# Mutating an antibody Fv against a cupin domain-containing protein

The target is a cupin domain-containing protein from unclassified Acidobacteriota.

Target sequence (residues written without a prefix): MPGVKDASHLYEVERRAYHAERPGFRITELQISPAQTVPWHCHSNIQDTFYIIEGQLRLFLREPKEEVLLGPGDTYSVAPKRPHLVTNACNRSTTFLVLQGIGEYDYVPLVPEAH

Starting Fv (heavy chain H: and light chain L:, each numbered sequentially): VH: QVQLQQSDAELVKPGASVKISCKASGYNPTNKDMHWVKQKPEQGLEWIGYIKLSNGKTKYNEKFKGKATLTADKSSSTAYMQLNSLTSEDSAVYFCKMGTITYWGQGTTLTVSS VL: DIVMTQSQKFMSTSLGNRVSVTCKASQNLRYDLAWFQQKPGQSPKTLIYSLSDQASGVPDRFTGSGSGTDFTLTINNVQSEDLAEYFCQQALSPPYTFGGGTKLEIK

Modelled complex:
Amino acid sequence: MPGVKDASHLYEVERRAYHAERPGFRITELQISPAQTVPWHCHSNIQDTFYIIEGQLRLFLREPKEEVLLGPGDTYSVAPKRPHLVTNACNRSTTFLVLQGIGEYDYVPLVPEAH
Amino acid sequence: QVQLQQSDAELVKPGASVKISCKASGYNPTNKDMHWVKQKPEQGLEWIGYIKLSNGKTKYNEKFKGKATLTADKSSSTAYMQLNSLTSEDSAVYFCKMGTITYWGQGTTLTVSS
Amino acid sequence: DIVMTQSQKFMSTSLGNRVSVTCKASQNLRYDLAWFQQKPGQSPKTLIYSLSDQASGVPDRFTGSGSGTDFTLTINNVQSEDLAEYFCQQALSPPYTFGGGTKLEIK
Repeated sequence: MPGVKDASHLYEVERRAYHAERPGFRITELQISPAQTVPWHCHSNIQDTFYIIEGQLRLFLREPKEEVLLGPGDTYSVAPKRPHLVTNACNRSTTFLVLQGIGEYDYVPLVPEAH
Repeated sequence: QVQLQQSDAELVKPGASVKISCKASGYNPTNKDMHWVKQKPEQGLEWIGYIKLSNGKTKYNEKFKGKATLTADKSSSTAYMQLNSLTSEDSAVYFCKMGTITYWGQGTTLTVSS
Repeated sequence: DIVMTQSQKFMSTSLGNRVSVTCKASQNLRYDLAWFQQKPGQSPKTLIYSLSDQASGVPDRFTGSGSGTDFTLTINNVQSEDLAEYFCQQALSPPYTFGGGTKLEIK
């Protein structure tokens, strides 16, 4: 099944704001608490580019397996179809941008590998 | 793919300092954090801290502030941990590890004796 | 600090059995739990990360599960080479604390 176009109800964040939204491109700002994550997912068509404003973000990726730690001003790009998990790596709120494009946005939820 | 090579075992006197190295290969150093872990015989594992290899920023376990100093040489992909004012309680095996969940170095045995 | 508790320090089993090593956290962890195996005289080896993902080269008989504060490493069809100490680590927030370990003996 294709992914969903609006994922705002699939995970909780402290704050979400949209800074730009045009056909095939958007800039979203997210703020997450230490307990909040963006669950394992991928995007069918777009690249995510993360930019950290405040706090620290830890990304876990598959295909290939990778782990990165991002602080203010750091960036990391996730190719289309690459599974990733977004976590807060500090004991306070983390605020970051996700630059998404070029292409049609979706959110493909992925179930954590159980066995 | 990632390989972590630690420096050789050390035998040192109480009160001295030692600097343990961990050379990383097979990875892109950007946005990677190198962690240090202490293991004493019959004891659990203790997280000492990390250093971000690209910019040298550190985070320490409060228990090890003042005891351990983490540095990195970006050009050689080598992380260092200096342990100061050594006592017998610092005798342990020290591991580096890449990230929170991934690769471990082979360990460096530190023996502090007079 | 998040306290990780492995209440059983020793476990005994027989070849081919199924064993469960447990780990309790002092607060909720989401995906931020890993399991490590350490054989005598060796450095730790990652078995499971992000709660249930197997590390490369780890036999399928090792599985991770759990939620909230209660986590389990399950070893199916125990083999002689599984003689080791197993410990968990939380990766939610510094200090990244470890469980006290569980030594698996094979009768």

Every structure here is computed, and each effect comes from comparing predicted interfaces, not from measurement.

## Variant 1: L:D53F

The predicted effect of L:D53F is strongly negative. In the starting design, L:Asp53 of CDR-L2 forms a salt bridge with the target's Arg62. Phenylalanine replaces that charge with a bulky ring, and the model can no longer place the binder reliably. Either the lost charge or the added bulk could be responsible. The starting design remains the parent sequence.

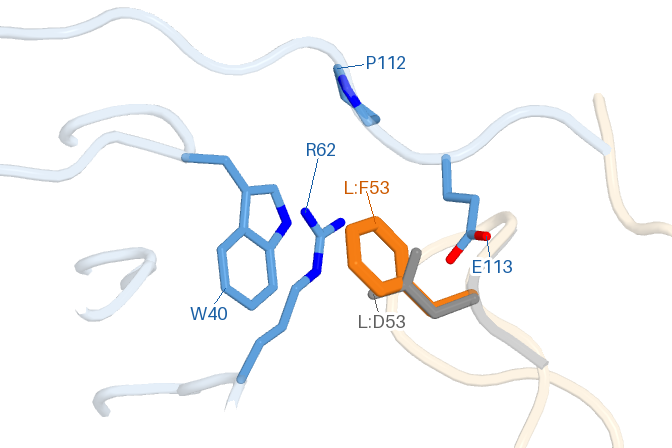
L:D53F laid onto the parent's pose near Trp40, Arg62, Pro112 and Glu113, with the old side chain gray, the new one orange and target residues blue. Dashes in these pictures mark polar contacts in a single prediction; the text counts only contacts that most of the models share.

## Variant 2: H:N31R and L:Y31H

With H:N31R and L:Y31H, the Fv is far less likely to bind, by the model. H:Asn31 in CDR-H1 lies against Val68 and Leu70, pairs its backbone with that of Leu69, and hydrogen bonds to the Thr75 backbone. L:Tyr31 in CDR-L1 rests on Trp40 and Leu85. A long arginine may fit poorly so close to the target's strands, but the variant yields no trustworthy complex, and the two mutations cannot be separated. Both are dropped.

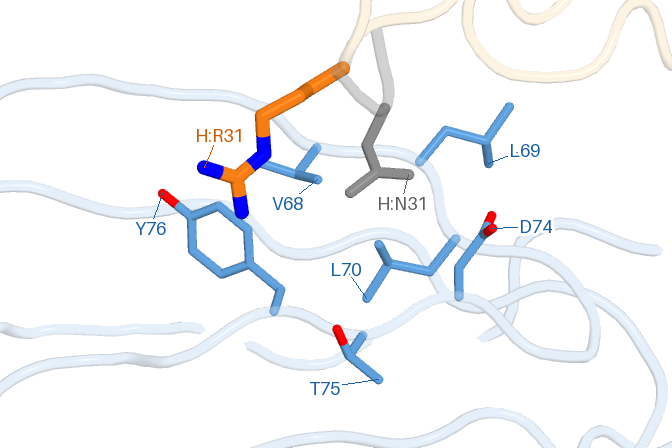
H:N31R beside Val68, Leu69, Leu70, Asp74, Thr75 and Tyr76.

## Variant 3: H:D33N

Predicted affinity is much lower after H:D33N, so it is discarded. H:Asp33 in CDR-H1 pairs with Arg58 and touches Leu69, although it also sits near the like-charged Glu67. Asparagine keeps the size and removes the charge, and the binding mode becomes uncertain. This parent sequence may depend on the salt bridge to settle into place.

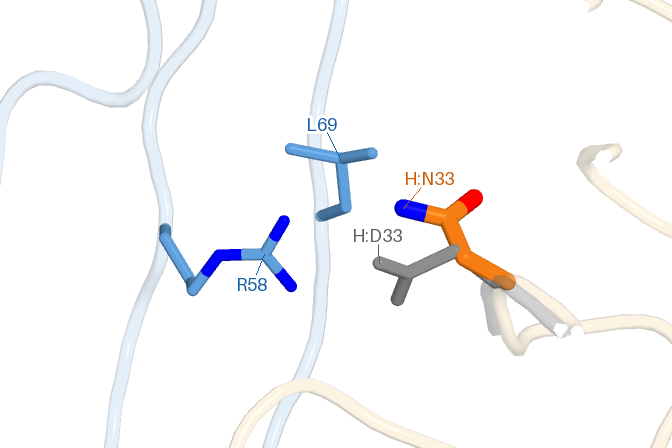
H:D33N superimposed on the parent's pose, with Arg58 and Leu69.

## Variant 4: L:D32R

L:D32R makes the modelled interaction much weaker. L:Asp32 in CDR-L1 only grazes Phe60 and Thr87, and the variant has no dependable pose, so the contacts do not explain the loss. A longer side chain of opposite charge may be hard to accommodate in this arrangement of the complex. The parent sequence stands.

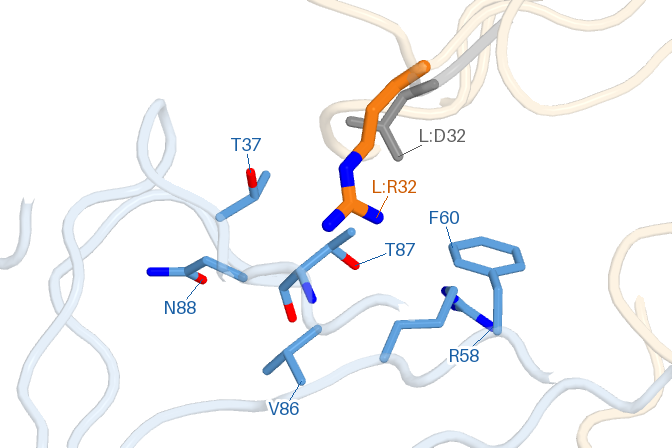
L:D32R laid onto the parent's pose among Thr37, Arg58, Phe60, Thr87 and Asn88.

## Variant 5: L:S52T and L:P94Y

Together, L:S52T and L:P94Y have a negative predicted effect. L:Thr52 in CDR-L2 stays at the fringe, near Pro112 and Glu113. In CDR-L3, where proline only brushed Ala89, L:Tyr94 packs against Gln56 and hydrogen bonds to it.

Elsewhere, Arg58 switches its salt bridge from H:Asp33 to L:Asp32, and H:Asn31 loses its Val68 packing and its backbone bond to Leu69. The new contacts apparently do not pay for the disturbance to CDR-H1. Neither mutation is kept.

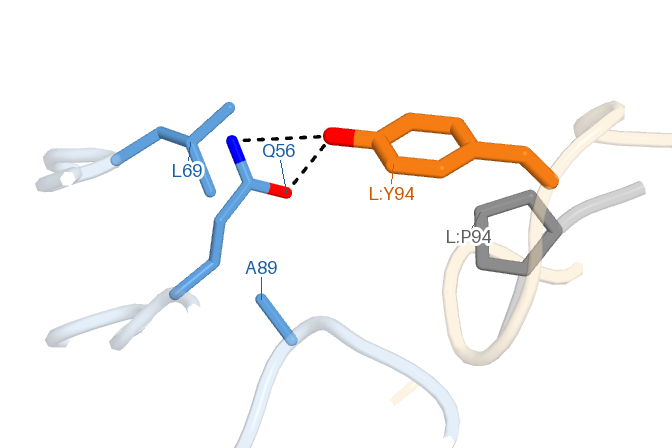
L:P94Y with Gln56, Leu69 and Ala89.

## Variant 6: H:K32N and L:D53N

The modelled interaction gets far weaker with H:K32N and L:D53N, and both are discarded. Each removes one partner of a salt bridge: H:Lys32 in CDR-H1 pairs with Glu66, and L:Asp53 with Arg62. No reliable complex emerges. As in variant 1, charge pairing may help to position the starting design, though neither bridge is tested alone here.

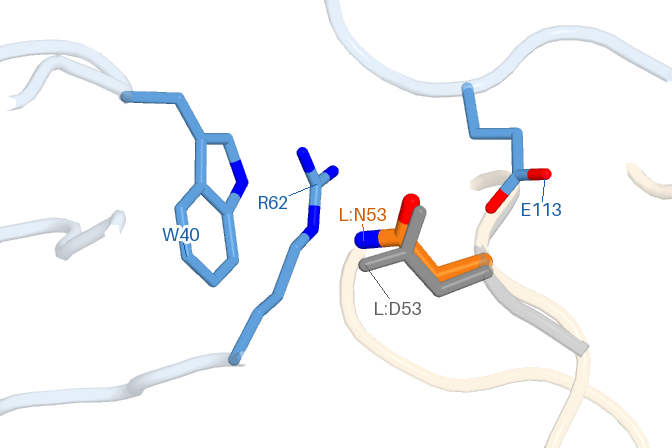
L:D53N overlaid on the parent's pose near Trp40, Arg62 and Glu113.

## Variant 7: L:S50T

L:S50T gives higher predicted affinity. Serine at this CDR-L2 position scarcely reaches Trp40 and Phe60, whereas threonine packs against Phe60 and Leu85. Its extra methyl group plausibly fills a gap over this hydrophobic patch. H:Lys32 also gains contact with Glu67 and H:Ile101 with Lys65, while L:Arg30 loses its packing on Thr37. This variant becomes the parent sequence.

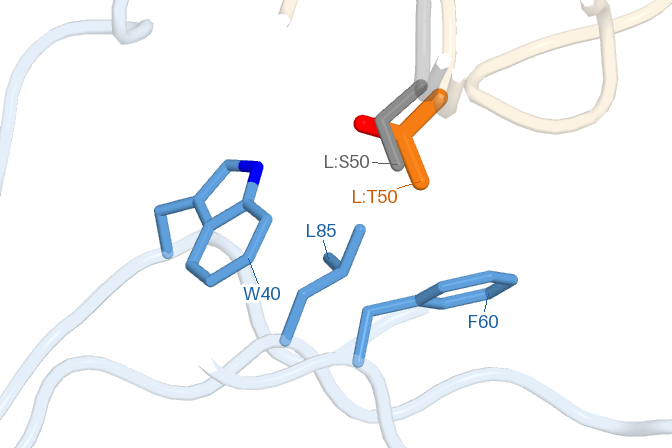
L:S50T beside Trp40, Phe60 and Leu85.

## Variant 8: H:T100A and L:A55D

Combining H:T100A with L:A55D makes the Fv more likely to bind, by the model. In CDR-H3, H:Ala100 gives up threonine's packing and side-chain hydrogen bond with Glu67 but retains the backbone bond. In CDR-L2, L:Asp55 turns a glancing contact with Lys65 into packing and a salt bridge.

Contacts also move along CDR-H3: H:Ile101 releases Lys65, Glu66 and Glu67, while H:Thr102 gains hydrogen bonds to Lys65 and Glu67. The new charge pair and this rearrangement could each contribute. Both mutations are carried forward.

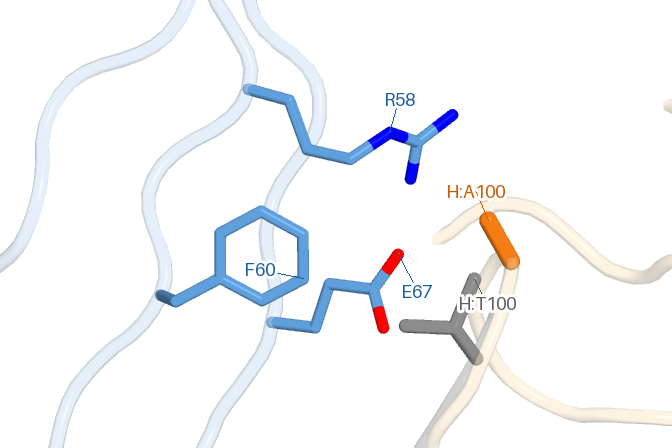
H:T100A with Arg58, Phe60 and Glu67.

## Variant 9: H:Y50D and L:Y31F

Predicted affinity is lower with H:Y50D and L:Y31F. H:Tyr50 in CDR-H2 leans on Leu69, while the short, charged aspartate finds no lasting partner. L:Phe31 keeps the tyrosine's contacts with Thr37 and Leu85 but loses Pro39, Trp40 and Val111. Both sites give up nonpolar contact, so either could account for the decline. The parent sequence is retained.

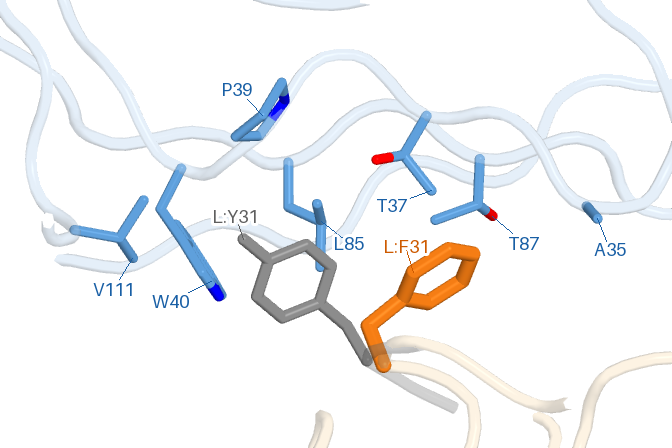
L:Y31F among Thr37, Pro39, Trp40, Leu85 and Val111.

## Variant 10: L:Y31S

L:Y31S leaves the modelled interaction about the same and is not adopted. Serine loses the ring's broad packing and only skims Leu85. Packing of L:Thr50 on Trp40 and of L:Asp53 on Arg62 also disappears. L:Arg30 may compensate, since it now lies against Ala35 and bonds to the backbones of Pro34 and Asn88. That the ring is dispensable hints that H:Y50D was the costlier mutation in variant 9.

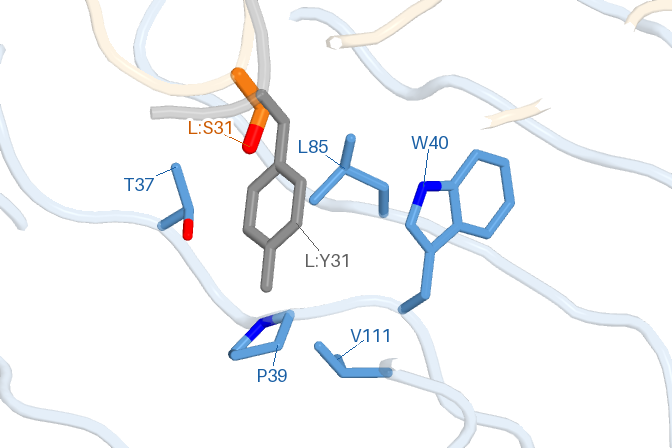
L:Y31S with Thr37, Pro39, Trp40, Leu85 and Val111.

## Variant 11: L:R30Y

The predicted effect of L:R30Y is positive. Arginine at this CDR-L1 position makes only marginal contact with Ala35 and Thr37. Tyrosine settles on Pro34 and Ala35, small nonpolar residues that plausibly suit a flat ring.

The whole pose also shifts. H:Thr30 meets Tyr76, H:Asn31 trades Val68 for Asp74, and H:Thr102 gains Phe60 while losing its backbone bond to Lys65. The salt bridge between H:Asp33 and Arg58 opens. The benefit may therefore extend beyond the local packing. L:R30Y joins the parent sequence.

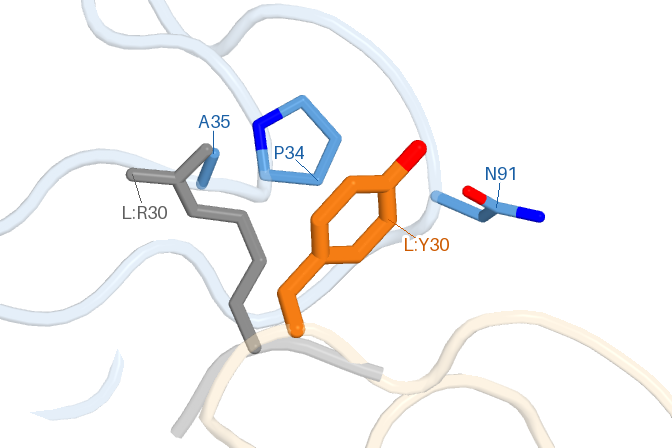
L:R30Y near Pro34, Ala35 and Asn91, with the old binder laid onto the new pose.

## Variant 12: H:A100L and L:D32R

With H:A100L and L:D32R, the modelled interaction gets stronger, and both are kept. H:Leu100 preserves the backbone bond to Glu67 and adds packing against Arg58. Where aspartate hardly reached Asn88, L:Arg32 hydrogen bonds to the backbones of Pro34, Asn88 and Cys90 and lies against Ala89. Arginine's long reach and several donors suit such exposed carbonyls. H:Asn31 returns to Val68, H:Asp33 pairs with Arg58 again, and H:Thr102 moves from Phe60 to Lys65.

L:D32R alone had a strongly negative predicted effect in variant 4. The intervening mutations, the shifted pose or the accompanying leucine may have made the difference. A verdict on a mutation holds only for the background in which it is tested.

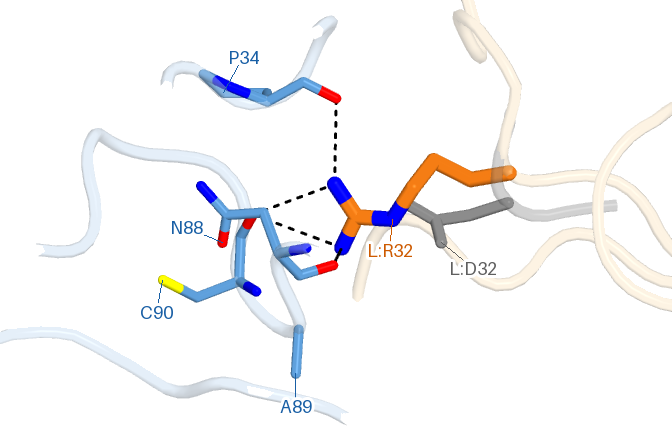
L:D32R with Pro34, Asn88, Ala89 and Cys90.

## Variant 13: H:T102N and L:T50A

Predicted affinity is essentially unchanged by H:T102N and L:T50A. In CDR-H3, H:Asn102 hydrogen bonds to both Lys65 and Glu67, but lacks threonine's packing and backbone bond with Glu67. L:Ala50 loses Phe60, and H:Tyr103 loses its bond to the Lys65 backbone. The mutations may offset each other, or L:Thr50 may matter less in this background. Neither is carried forward.

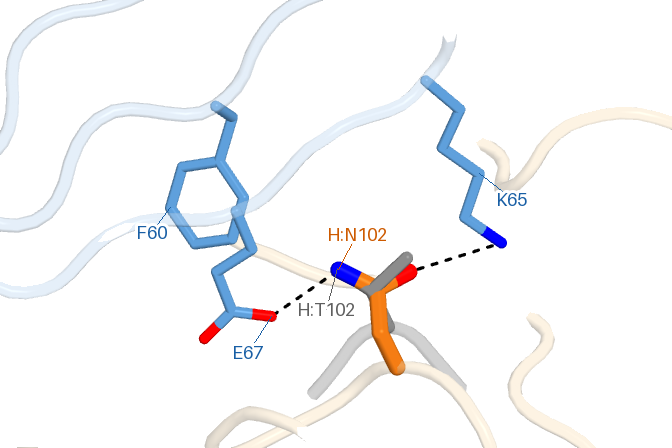
H:T102N beside Phe60, Lys65 and Glu67.

## Variant 14: L:Y30F

L:Y30F has a neutral predicted effect. Phenylalanine covers Pro34 and Ala35 just as tyrosine does, which suggests that the ring does the work and the hydroxyl adds little. The parent sequence keeps tyrosine.

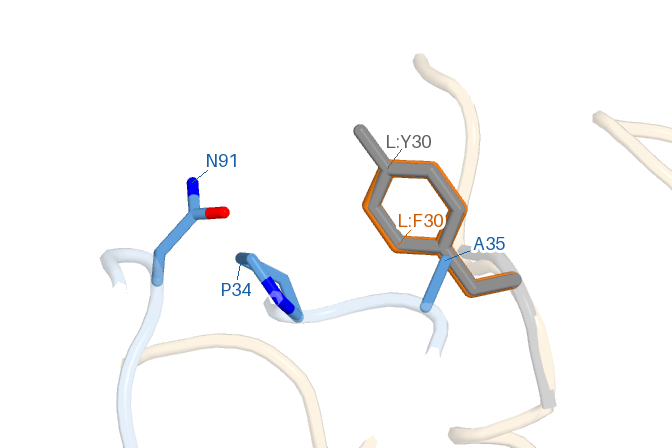
L:Y30F with Pro34, Ala35 and Asn91.

## Variant 15: H:D33V

After H:D33V, the Fv is about as likely to bind as before, by the model. Valine stays against Leu69 and gives up the Arg58 salt bridge, but it also removes the like charge near Glu67, so the effects may cancel. H:Tyr50 and H:Lys52 lose their contacts with Leu69, and L:Arg32 leaves Ala89.

Removing this charge was very costly in variant 3. Valine may suit Leu69 better than asparagine does, or the interface may now rely less on this bridge. Aspartate is retained.

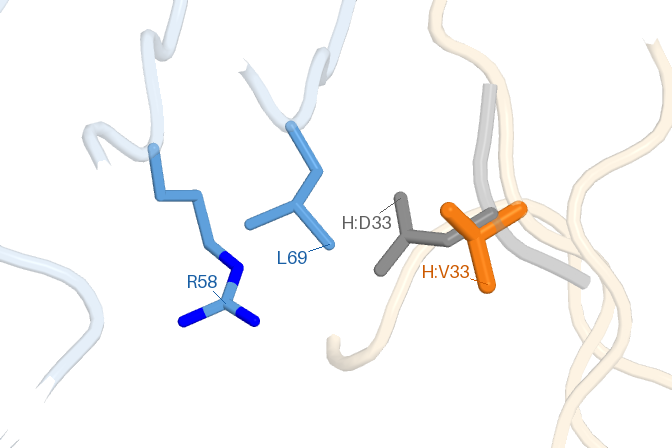
H:D33V beside Arg58 and Leu69.

## Variant 16: L:Y31N

The modelled interaction holds steady with L:Y31N. In the parent sequence, L:Tyr31 packs against Ala35, Gln36, Thr37 and Thr87 and bonds to the backbones of Gln36 and Asn88. Asparagine merely brushes Thr37, and L:Arg32 loses its contacts with Ala89 and Cys90. The contacts do not explain why so much can be lost at so little cost, though variant 10 shows similar tolerance. Tyrosine stays.

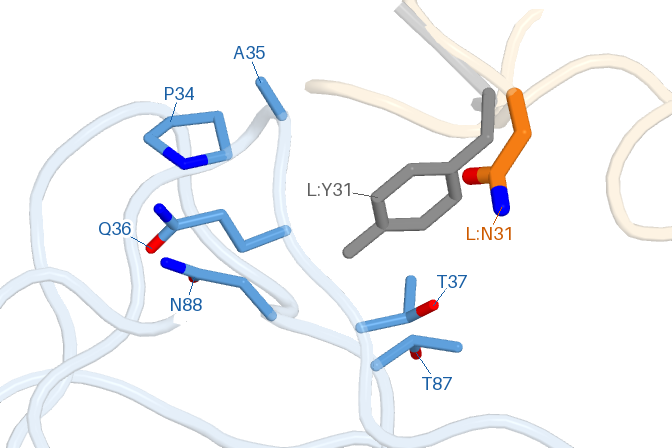
L:Y31N among Ala35, Gln36, Thr37, Thr87 and Asn88.

## Variant 17: L:D55G

L:D55G makes no appreciable difference to predicted affinity and is set aside. Glycine loses the salt bridge with Lys65 and makes no consistent contact in its place. The bridge seems to add little in this background, perhaps because CDR-H3 also holds Lys65. This is a reason not to credit variant 8 to the aspartate alone.

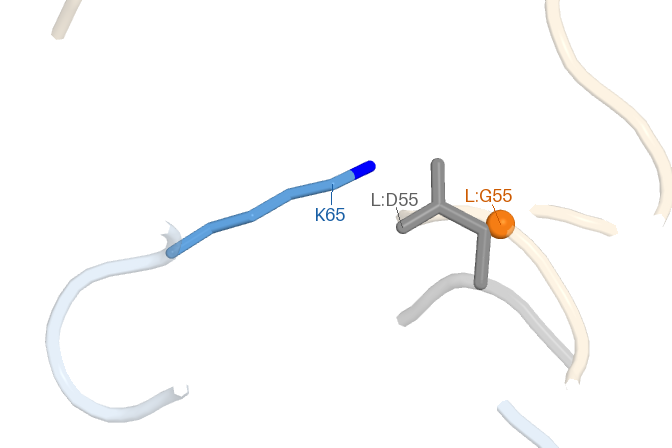
L:D55G next to Lys65.

## Variant 18: L:R32P and L:Y49K

The pair L:R32P and L:Y49K has a negative predicted effect. Proline has no hydrogen bond donor, and it loses all of arginine's contacts with Pro34, Asn88, Ala89 and Cys90. In the framework, L:Lys49 still rests on Phe60 as tyrosine did. L:Asp53 regains its bridge with Arg62 and L:Asp55 packs against Lys65, while H:Asn31 slips off Val68. The loss of arginine's bonds is a likely cause, though it is not isolated. Both mutations are rejected.

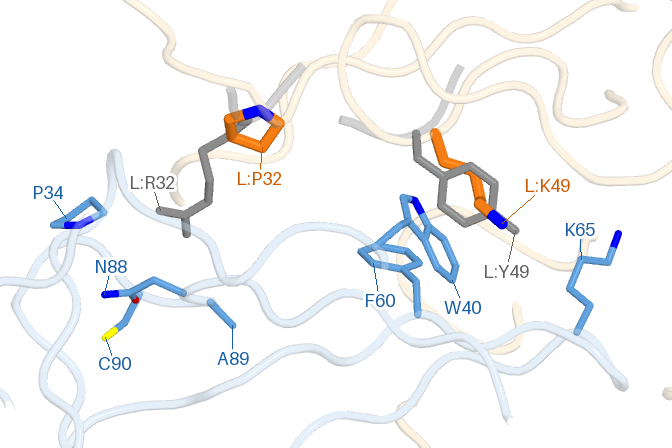
L:Y49K and L:R32P with Pro34, Trp40, Phe60, Lys65, Asn88, Ala89 and Cys90.

## The final design

The best design is variant 12, which differs from the start by H:T100L, L:R30Y, L:D32R, L:S50T and L:A55D. Its predicted affinity is much higher than that of the starting Fv, and its interface is modelled with confidence.

Final sequence: VH: QVQLQQSDAELVKPGASVKISCKASGYNPTNKDMHWVKQKPEQGLEWIGYIKLSNGKTKYNEKFKGKATLTADKSSSTAYMQLNSLTSEDSAVYFCKMGLITYWGQGTTLTVSS VL: DIVMTQSQKFMSTSLGNRVSVTCKASQNLYYRLAWFQQKPGQSPKTLIYTLSDQDSGVPDRFTGSGSGTDFTLTINNVQSEDLAEYFCQQALSPPYTFGGGTKLEIK

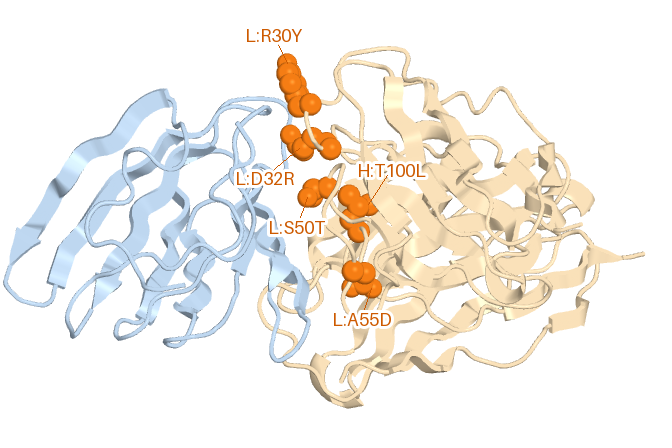
The final complex, with the target pale blue, the binder pale orange and the side chains that differ from the start as orange spheres.

## What this target wants from a binder

The predictions favor a heavy chain that follows the target from Lys65 to Leu70, with hydrogen bonds that often involve backbone. Compact H:Asn31 pairs with Leu69, and CDR-H3, from H:Leu100 to H:Tyr103, holds Glu67 and Lys65. Complementary charges flank these contacts: H:Lys32 with Glu66, H:Lys52 with Asp74, and H:Asp33 with Arg58, although valine serves about equally well at that last position in the final background. Nonpolar packing comes from H:Tyr50 on Leu69, H:Leu100 on Arg58, and H:Ile101, L:Tyr49 and L:Thr50 around Phe60.

In CDR-L1, the predictions favor an aromatic ring at L:30 over Pro34 and Ala35. They also favor arginine at L:32, but only in the later background with H:Leu100, where it reaches the backbones of Pro34, Asn88 and Cys90. L:31 and L:55 tolerate smaller residues despite their visible contacts.

The modelled losses argue against crowding or displacing H:Asn31, and against placing aspartate at H:50 or proline at L:32, although each warning comes from paired mutations. They also argue against removing salt bridges while the pose is still easily lost, as it is in the starting design. Once more packing and backbone bonds are in place, an individual charge pair appears to matter less.